# Side-chain choices in a minibinder against a head-to-tail stopper

A protein surface that mixes aromatic and aliphatic side chains with polar groups poses a double problem: a binder must cover the nonpolar atoms without stranding groups that need water or a hydrogen-bond partner. The site considered here, on the head-to-tail stopper from Emilbogenvirinae, was such a surface, built from a helix and neighboring strands and loops.

Target sequence: MKRLLAPFAGLRFRREYAVEWVHLAPDTERPGEQKVVTTQSEATRSWEVARSASKWLNGAPGVIWARVVERSVREEREHWWLPWRTTGETRWYELELGGSEGKPIFQTD

Starting minibinder, 64 residues: MEGLKFIGFSKEFDEKTRILTATFTFRDKEGREIVQIVYIRVKDEDELRFFARIAYKFKEALSQ

Co-folded model of the target and the binder:
């Protein structure tokens, strides 16, 4: 039997990132015309990969702009020996980098 | 997209370098081929899947 040494076990928060981009697409209901579409990637824990994807999308043909968005994810576990599970998340917010090192800064809404 | 027609897509992952390469090919109104190549080094399978899925979503949008 092991003593419990983690009085803060049971609740934590982590960050997730995604790329949101706005682009032109053909309008299937009005042939020959285009419409503006917003698309968002799946979540990733890597802000660096999200940033890289945003950078190349900003240079891609037909893309108006792309940005990194972030959210907080709540995780809980009933006991210290159990894996964490997701129990909630915030909505997505735009990520703004505030330092020369490129580390993310939490953007409040 | 302004005068560009999407004509080709390929995706390649090199396991030794761990570089994912996505290639998008377009043709302008004068018939010239324009190629956009995207490189990214991915650390693990989660990053590989993430970037590959973005490339596919973008390719799907171009193919409409």

All structures and effects on binding were computed rather than measured. Each trial made one mutation in the binder and was compared with the reference, the best design up to that point.

Trial 1. E47L replaced a glutamate in the binder's helix that hydrogen-bonded to target S46 and lay against both S46 and V49. Under this mutation the interface was predicted to become weaker, and the starting design remained the reference. The variant could not be placed reliably on the target, so its contacts were unknown, although losing a polar group beside the serine may have mattered.

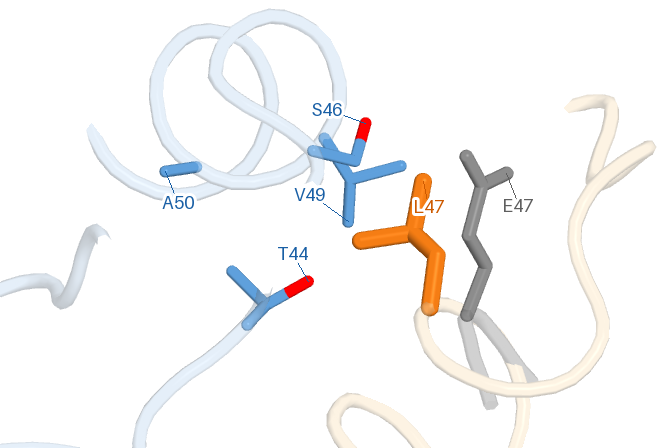
E47L, with the variant laid onto the earlier pose, showing the old side chain in gray, the new one in orange and target T44, S46, V49 and A50 in blue. Throughout, dashed lines are the polar contacts of just the one model drawn; some don't hold up in repeat predictions, and the text doesn't count them.

Trial 2. Q36V altered the binder's third strand, where glutamine only grazed target W56, G59, A60 and P61. The variant was flagged as probably indistinguishable from the reference in predicted binding and was set aside. Valine rested on target P61, and binder F58 reached target H23, but these additions apparently counted for little.

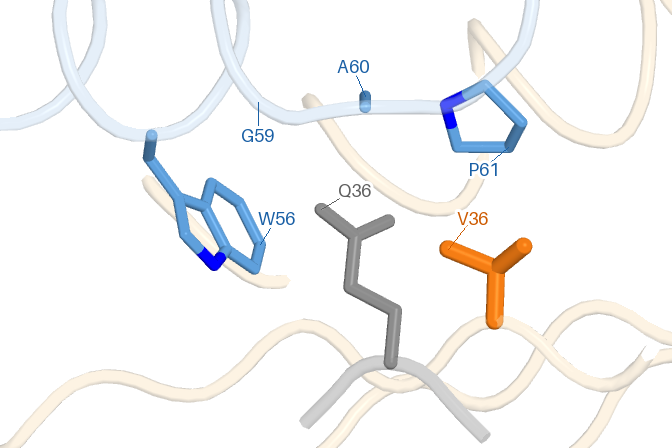
Q36V beside target W56, G59, A60 and P61.

Trial 3. V38Y put an aromatic ring farther along that strand, in place of a valine lying against target W56. The calculation suggested essentially unchanged binding, so the reference stood. Tyrosine spread over target W56, G59, A60 and P61 and hydrogen-bonded to the G59 backbone. The cost of accommodating its bulky ring may have offset the wider contact.

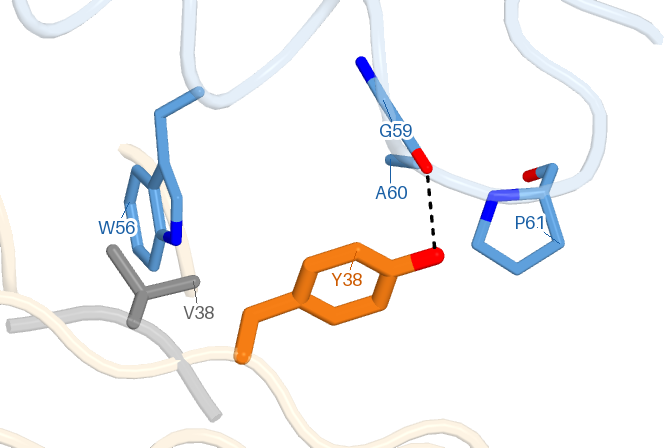
V38Y with target W56, G59, A60 and P61.

Trial 4. V38M exchanged the same valine, on target W56, for a longer, unbranched side chain. The modelled grip tightened greatly, and the variant became the reference. Methionine touched target W56, L57 and A60, while binder I40 and the backbone of binder Y39 also engaged W56. A flexible nonpolar chain probably fitted this patch better than short valine or rigid tyrosine, letting the strand settle against the tryptophan.

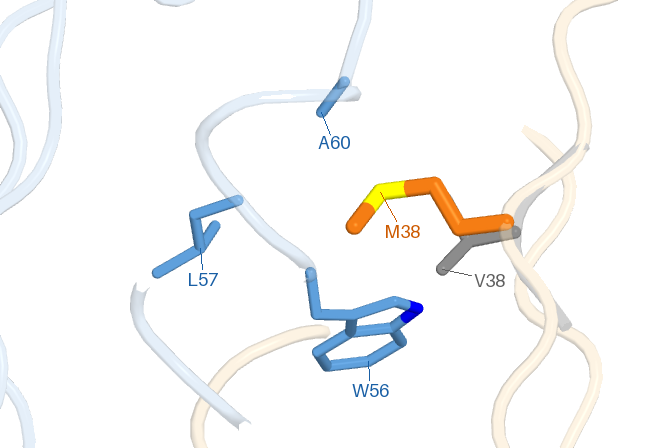
V38M near target W56, L57 and A60, with the old binder laid onto the new pose.

Trial 5. K57S shortened a helix lysine that lay along target T39 and hydrogen-bonded to the backbone of target Q40. The predicted interface became weaker, and lysine was retained. Serine touched target W21 but made neither original contact, presumably because it could not reach the target strand carrying them.

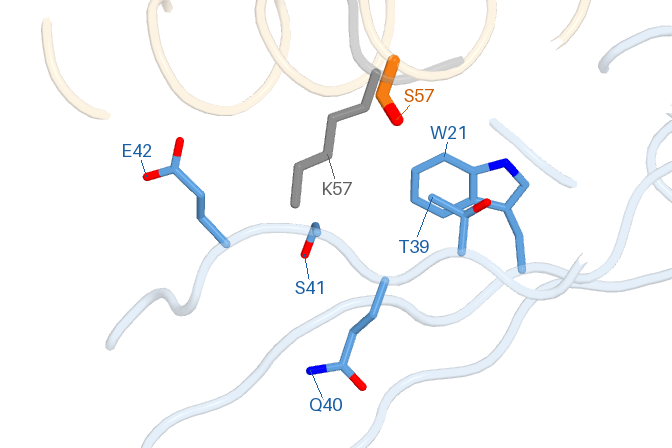
K57S among target W21, T39, Q40, S41 and E42.

Trial 6. F26Q replaced a phenylalanine on the binder's second strand that only brushed target P61. The prediction marked this variant as probably looser than the reference, and it was dropped. Glutamine found no lasting partner on the target, binder M38 lost target L57, and binder F58 lost target W21 and H23. The ring may have supported these interface residues from within the binder.

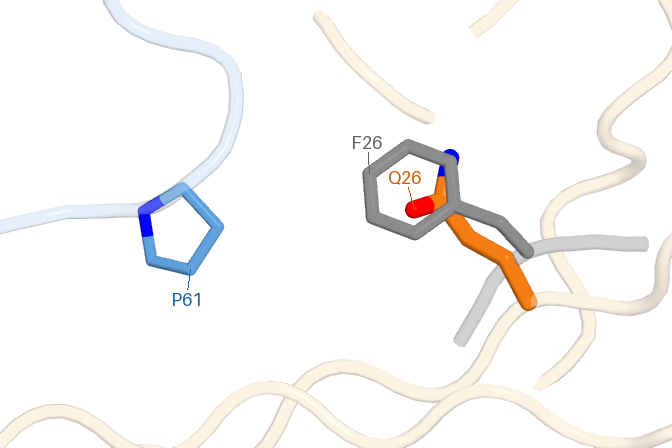
F26Q next to target P61.

Trial 7. L62G removed a side chain near the end of the binder's helix that had marginal contact with target H23, L24 and P26. Modelling suggested much poorer binding, so leucine stayed. Glycine made no persistent target contact, and the losses extended elsewhere, including the hydrogen bond from binder Y39 to target W56. Glycine favors helices poorly and offers no side chain for packing, so it probably unsettled the binder's fold.

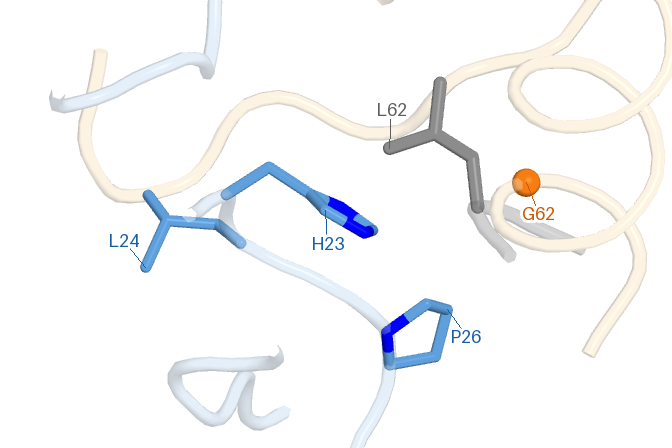
L62G facing target H23, L24 and P26.

Trial 8. Y39P changed a third-strand residue whose backbone hydrogen-bonded to target W56. The computed grip tightened, and the mutation joined V38M in the reference. Proline kept the bond, which its carbonyl could still accept, while binder Q36 gained contact with target A60 and a hydrogen bond to the backbone of target G62. The proline ring may have restrained the strand in a shape suited to the site.

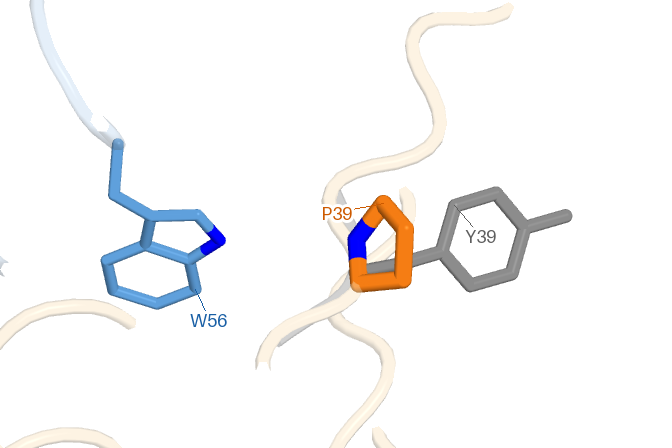
Y39P alongside target W56.

Trial 9. F50I replaced a ring on the binder's helix that spanned target S41, T44 and V49. Under this mutation the interface was expected to become much weaker, and phenylalanine was kept. Isoleucine reached only V49, and the backbone hydrogen bonds from binder G3 and L4 to target Q34 disappeared. The ring's breadth seemed necessary to bridge the target's loop and helix.

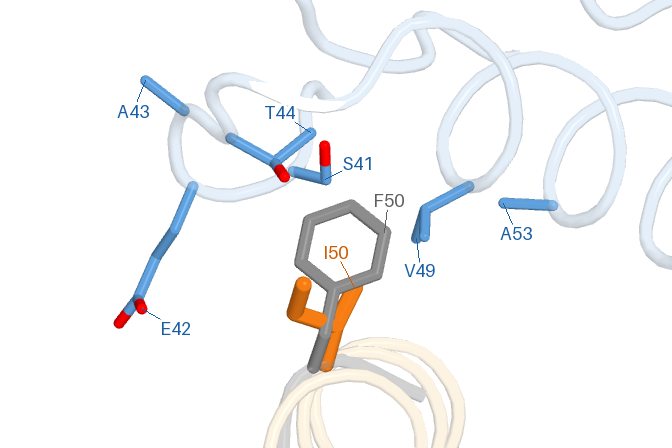
F50I with target S41, E42, A43, T44, V49 and A53.

Trial 10. I40V trimmed one carbon from a third-strand isoleucine resting on target W56. Predicted binding was probably no different from that of the reference, which was retained. Valine still touched W56, suggesting that the extra carbon was dispensable, although binder I54 lost contact with target V19.

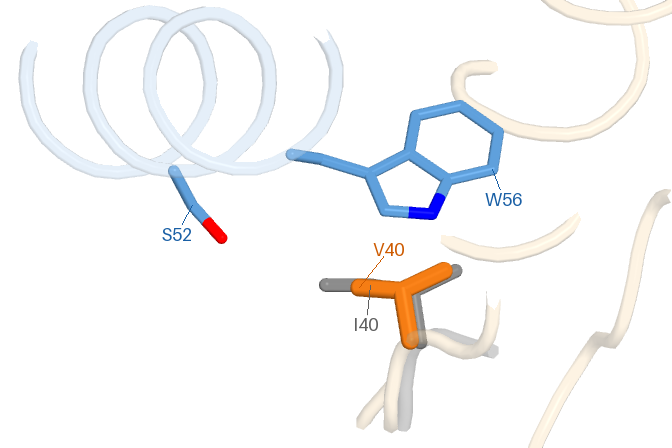
I40V beside target S52 and W56.

Trial 11. M38E introduced a charge where methionine touched target W56, L57 and A60 and made a backbone hydrogen bond to W56. The modelled interaction was far poorer, and methionine stayed. Glutamate kept only the packing against W56, and the backbone bonds to that residue from binder positions 38 and 39 were lost. A carboxylate probably gave up water on this nonpolar patch with nothing to compensate.

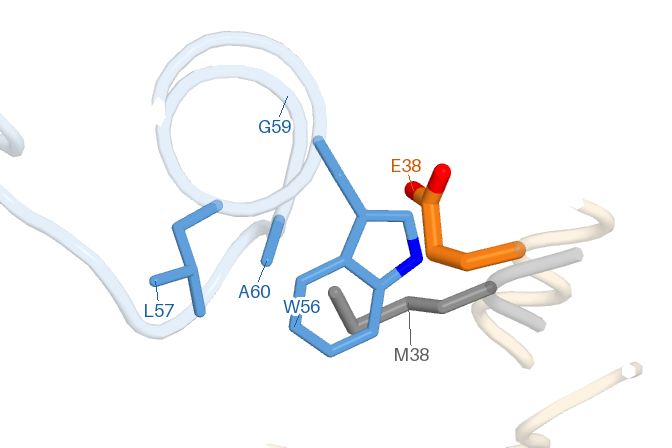
M38E against target W56, L57, G59 and A60.

Trial 12. M1H changed the binder's first residue, which lay on target P61 and G62. The predicted grip neither tightened nor loosened appreciably, and the mutation was not carried forward. Histidine stayed on P61 and hydrogen-bonded to its backbone but left G62, apparently an even exchange.

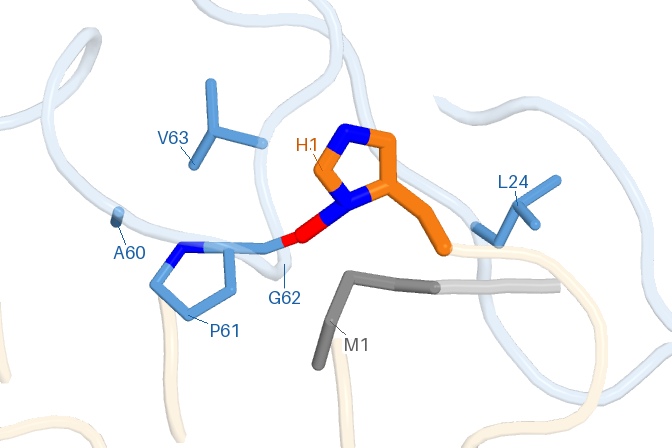
M1H near target L24, A60, P61, G62 and V63.

Trial 13. K57H replaced the helix lysine, which by then touched target W21 and T39 and bonded to the backbone of target Q40. The computed interface became weaker, leaving the reference unchanged. Histidine, like serine, contacted only W21, and binder Q36 lost its hold on target A60 and G62. Both substitutions pointed to a need for lysine's long reach and terminal hydrogen-bond donor.

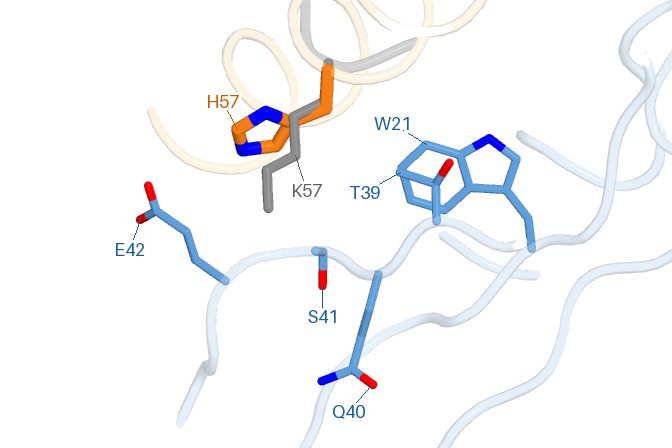
K57H among target W21, T39, Q40, S41 and E42.

Trial 14. E47Q neutralized the helix glutamate, whose only target partner in this reference was V49. The variant was flagged as probably tighter in the prediction and became the reference. Glutamine also lay on V49, while binder F58 gained target L57 and binder I54 lost target V19. These contacts did not clearly explain the gain. Taken with E47L, made in an earlier background, the result suggested that removing the charge helped if the side chain stayed polar.

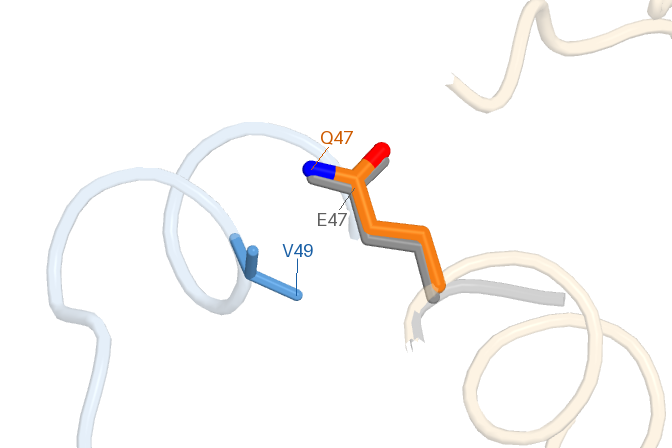
E47Q next to target V49.

Trial 15. I40V was made again in the new reference, where isoleucine still leaned on target W56. The calculation again suggested about the same binding, and isoleucine remained. Valine preserved the W56 contact, although binder F51 lost target V49. Either branched side chain appeared adequate here.

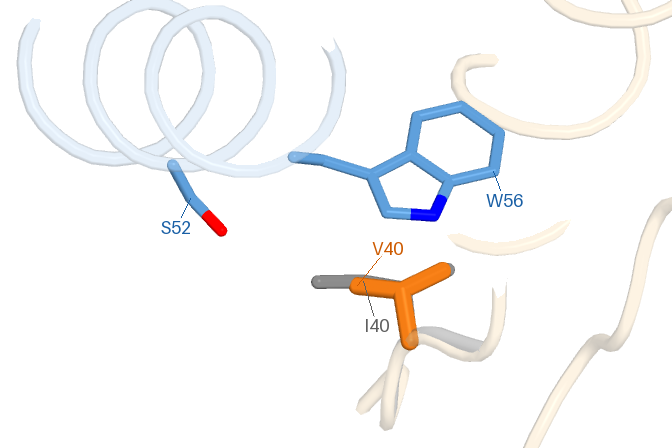
I40V with target S52 and W56.

Trial 16. I54L moved the branch point of a helix side chain seated among target W21, S41, W56 and L57. The modelled grip loosened, and the mutation was discarded. Leucine kept those partners and added target V19 and A53, but binder G3 and L4 lost their bonds to target Q34, and binder Q36 left target A60. Its different shape may have shifted the whole binder, trading distant contacts for local ones.

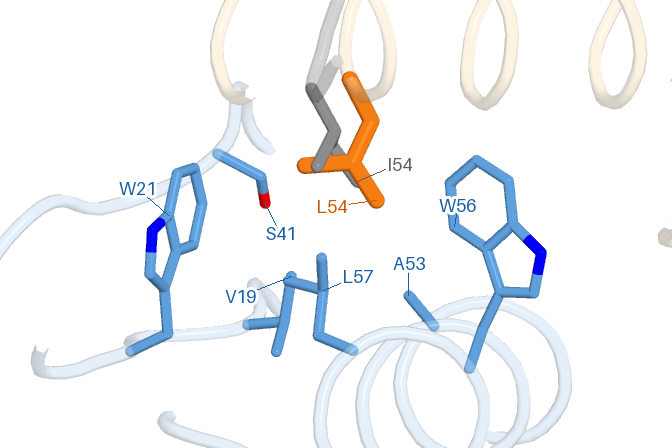
I54L amid target V19, W21, S41, A53, W56 and L57.

Trial 17. M38V restored the starting residue where methionine covered target W56, L57 and A60. The interface was predicted to become much weaker, so methionine was retained. Valine kept W56, A60 and the backbone hydrogen bond to W56 but missed L57, and the bonds from binder G3 and L4 to target Q34 were lost. Of the residues tried at this position, only methionine reached L57, a plausible source of its advantage.

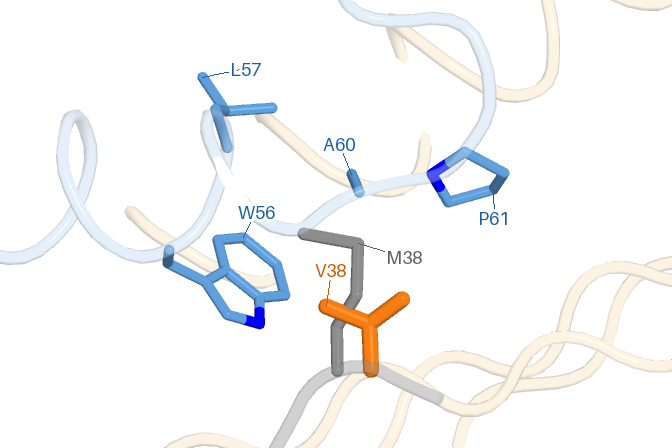
M38V beside target W56, L57, A60 and P61.

The best design overall carried V38M, Y39P and E47Q. It ranked far above the start in predicted binding, and its interface was modelled with confidence.

Final sequence: MEGLKFIGFSKEFDEKTRILTATFTFRDKEGREIVQIMPIRVKDEDQLRFFARIAYKFKEALSQ

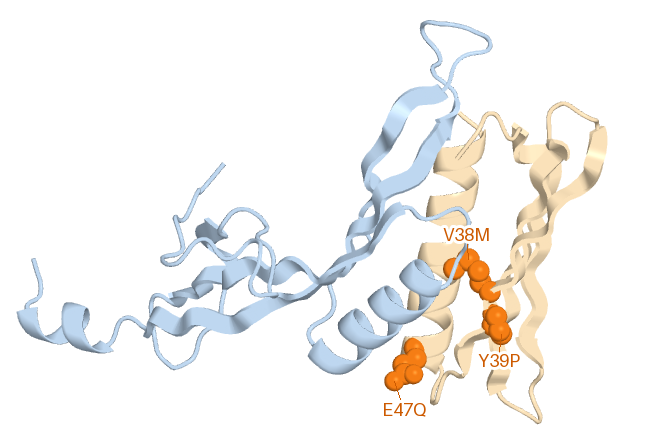
The whole final complex, with the target in pale blue, the binder in pale orange and the side chains that differ from the start as orange spheres.

The predictions favored a binder that enclosed target W56 and L57 with well-fitted nonpolar side chains. On the binder's strand, this meant flexible methionine at 38, proline at 39 with its backbone bonded to target W56, and isoleucine or valine at 40. On its helix, they favored a broad ring at 50, isoleucine over leucine at 54, neutral polar glutamine at 47, and a lysine at 57 long enough to reach the backbone of target Q40. Binder F51 and F58 added aromatic packing and binder R53 formed a salt bridge with target E42, although none of these was varied.

Binder positions 1 and 36 tolerated the mutations tried. The predictions disfavored a negative charge or a short side chain at 38, shorter replacements at 50 and 57, and leucine at 47. They also argued against stripping nonpolar bulk from binder F26 and L62, which had little contact with the target but probably held the binding surface in shape.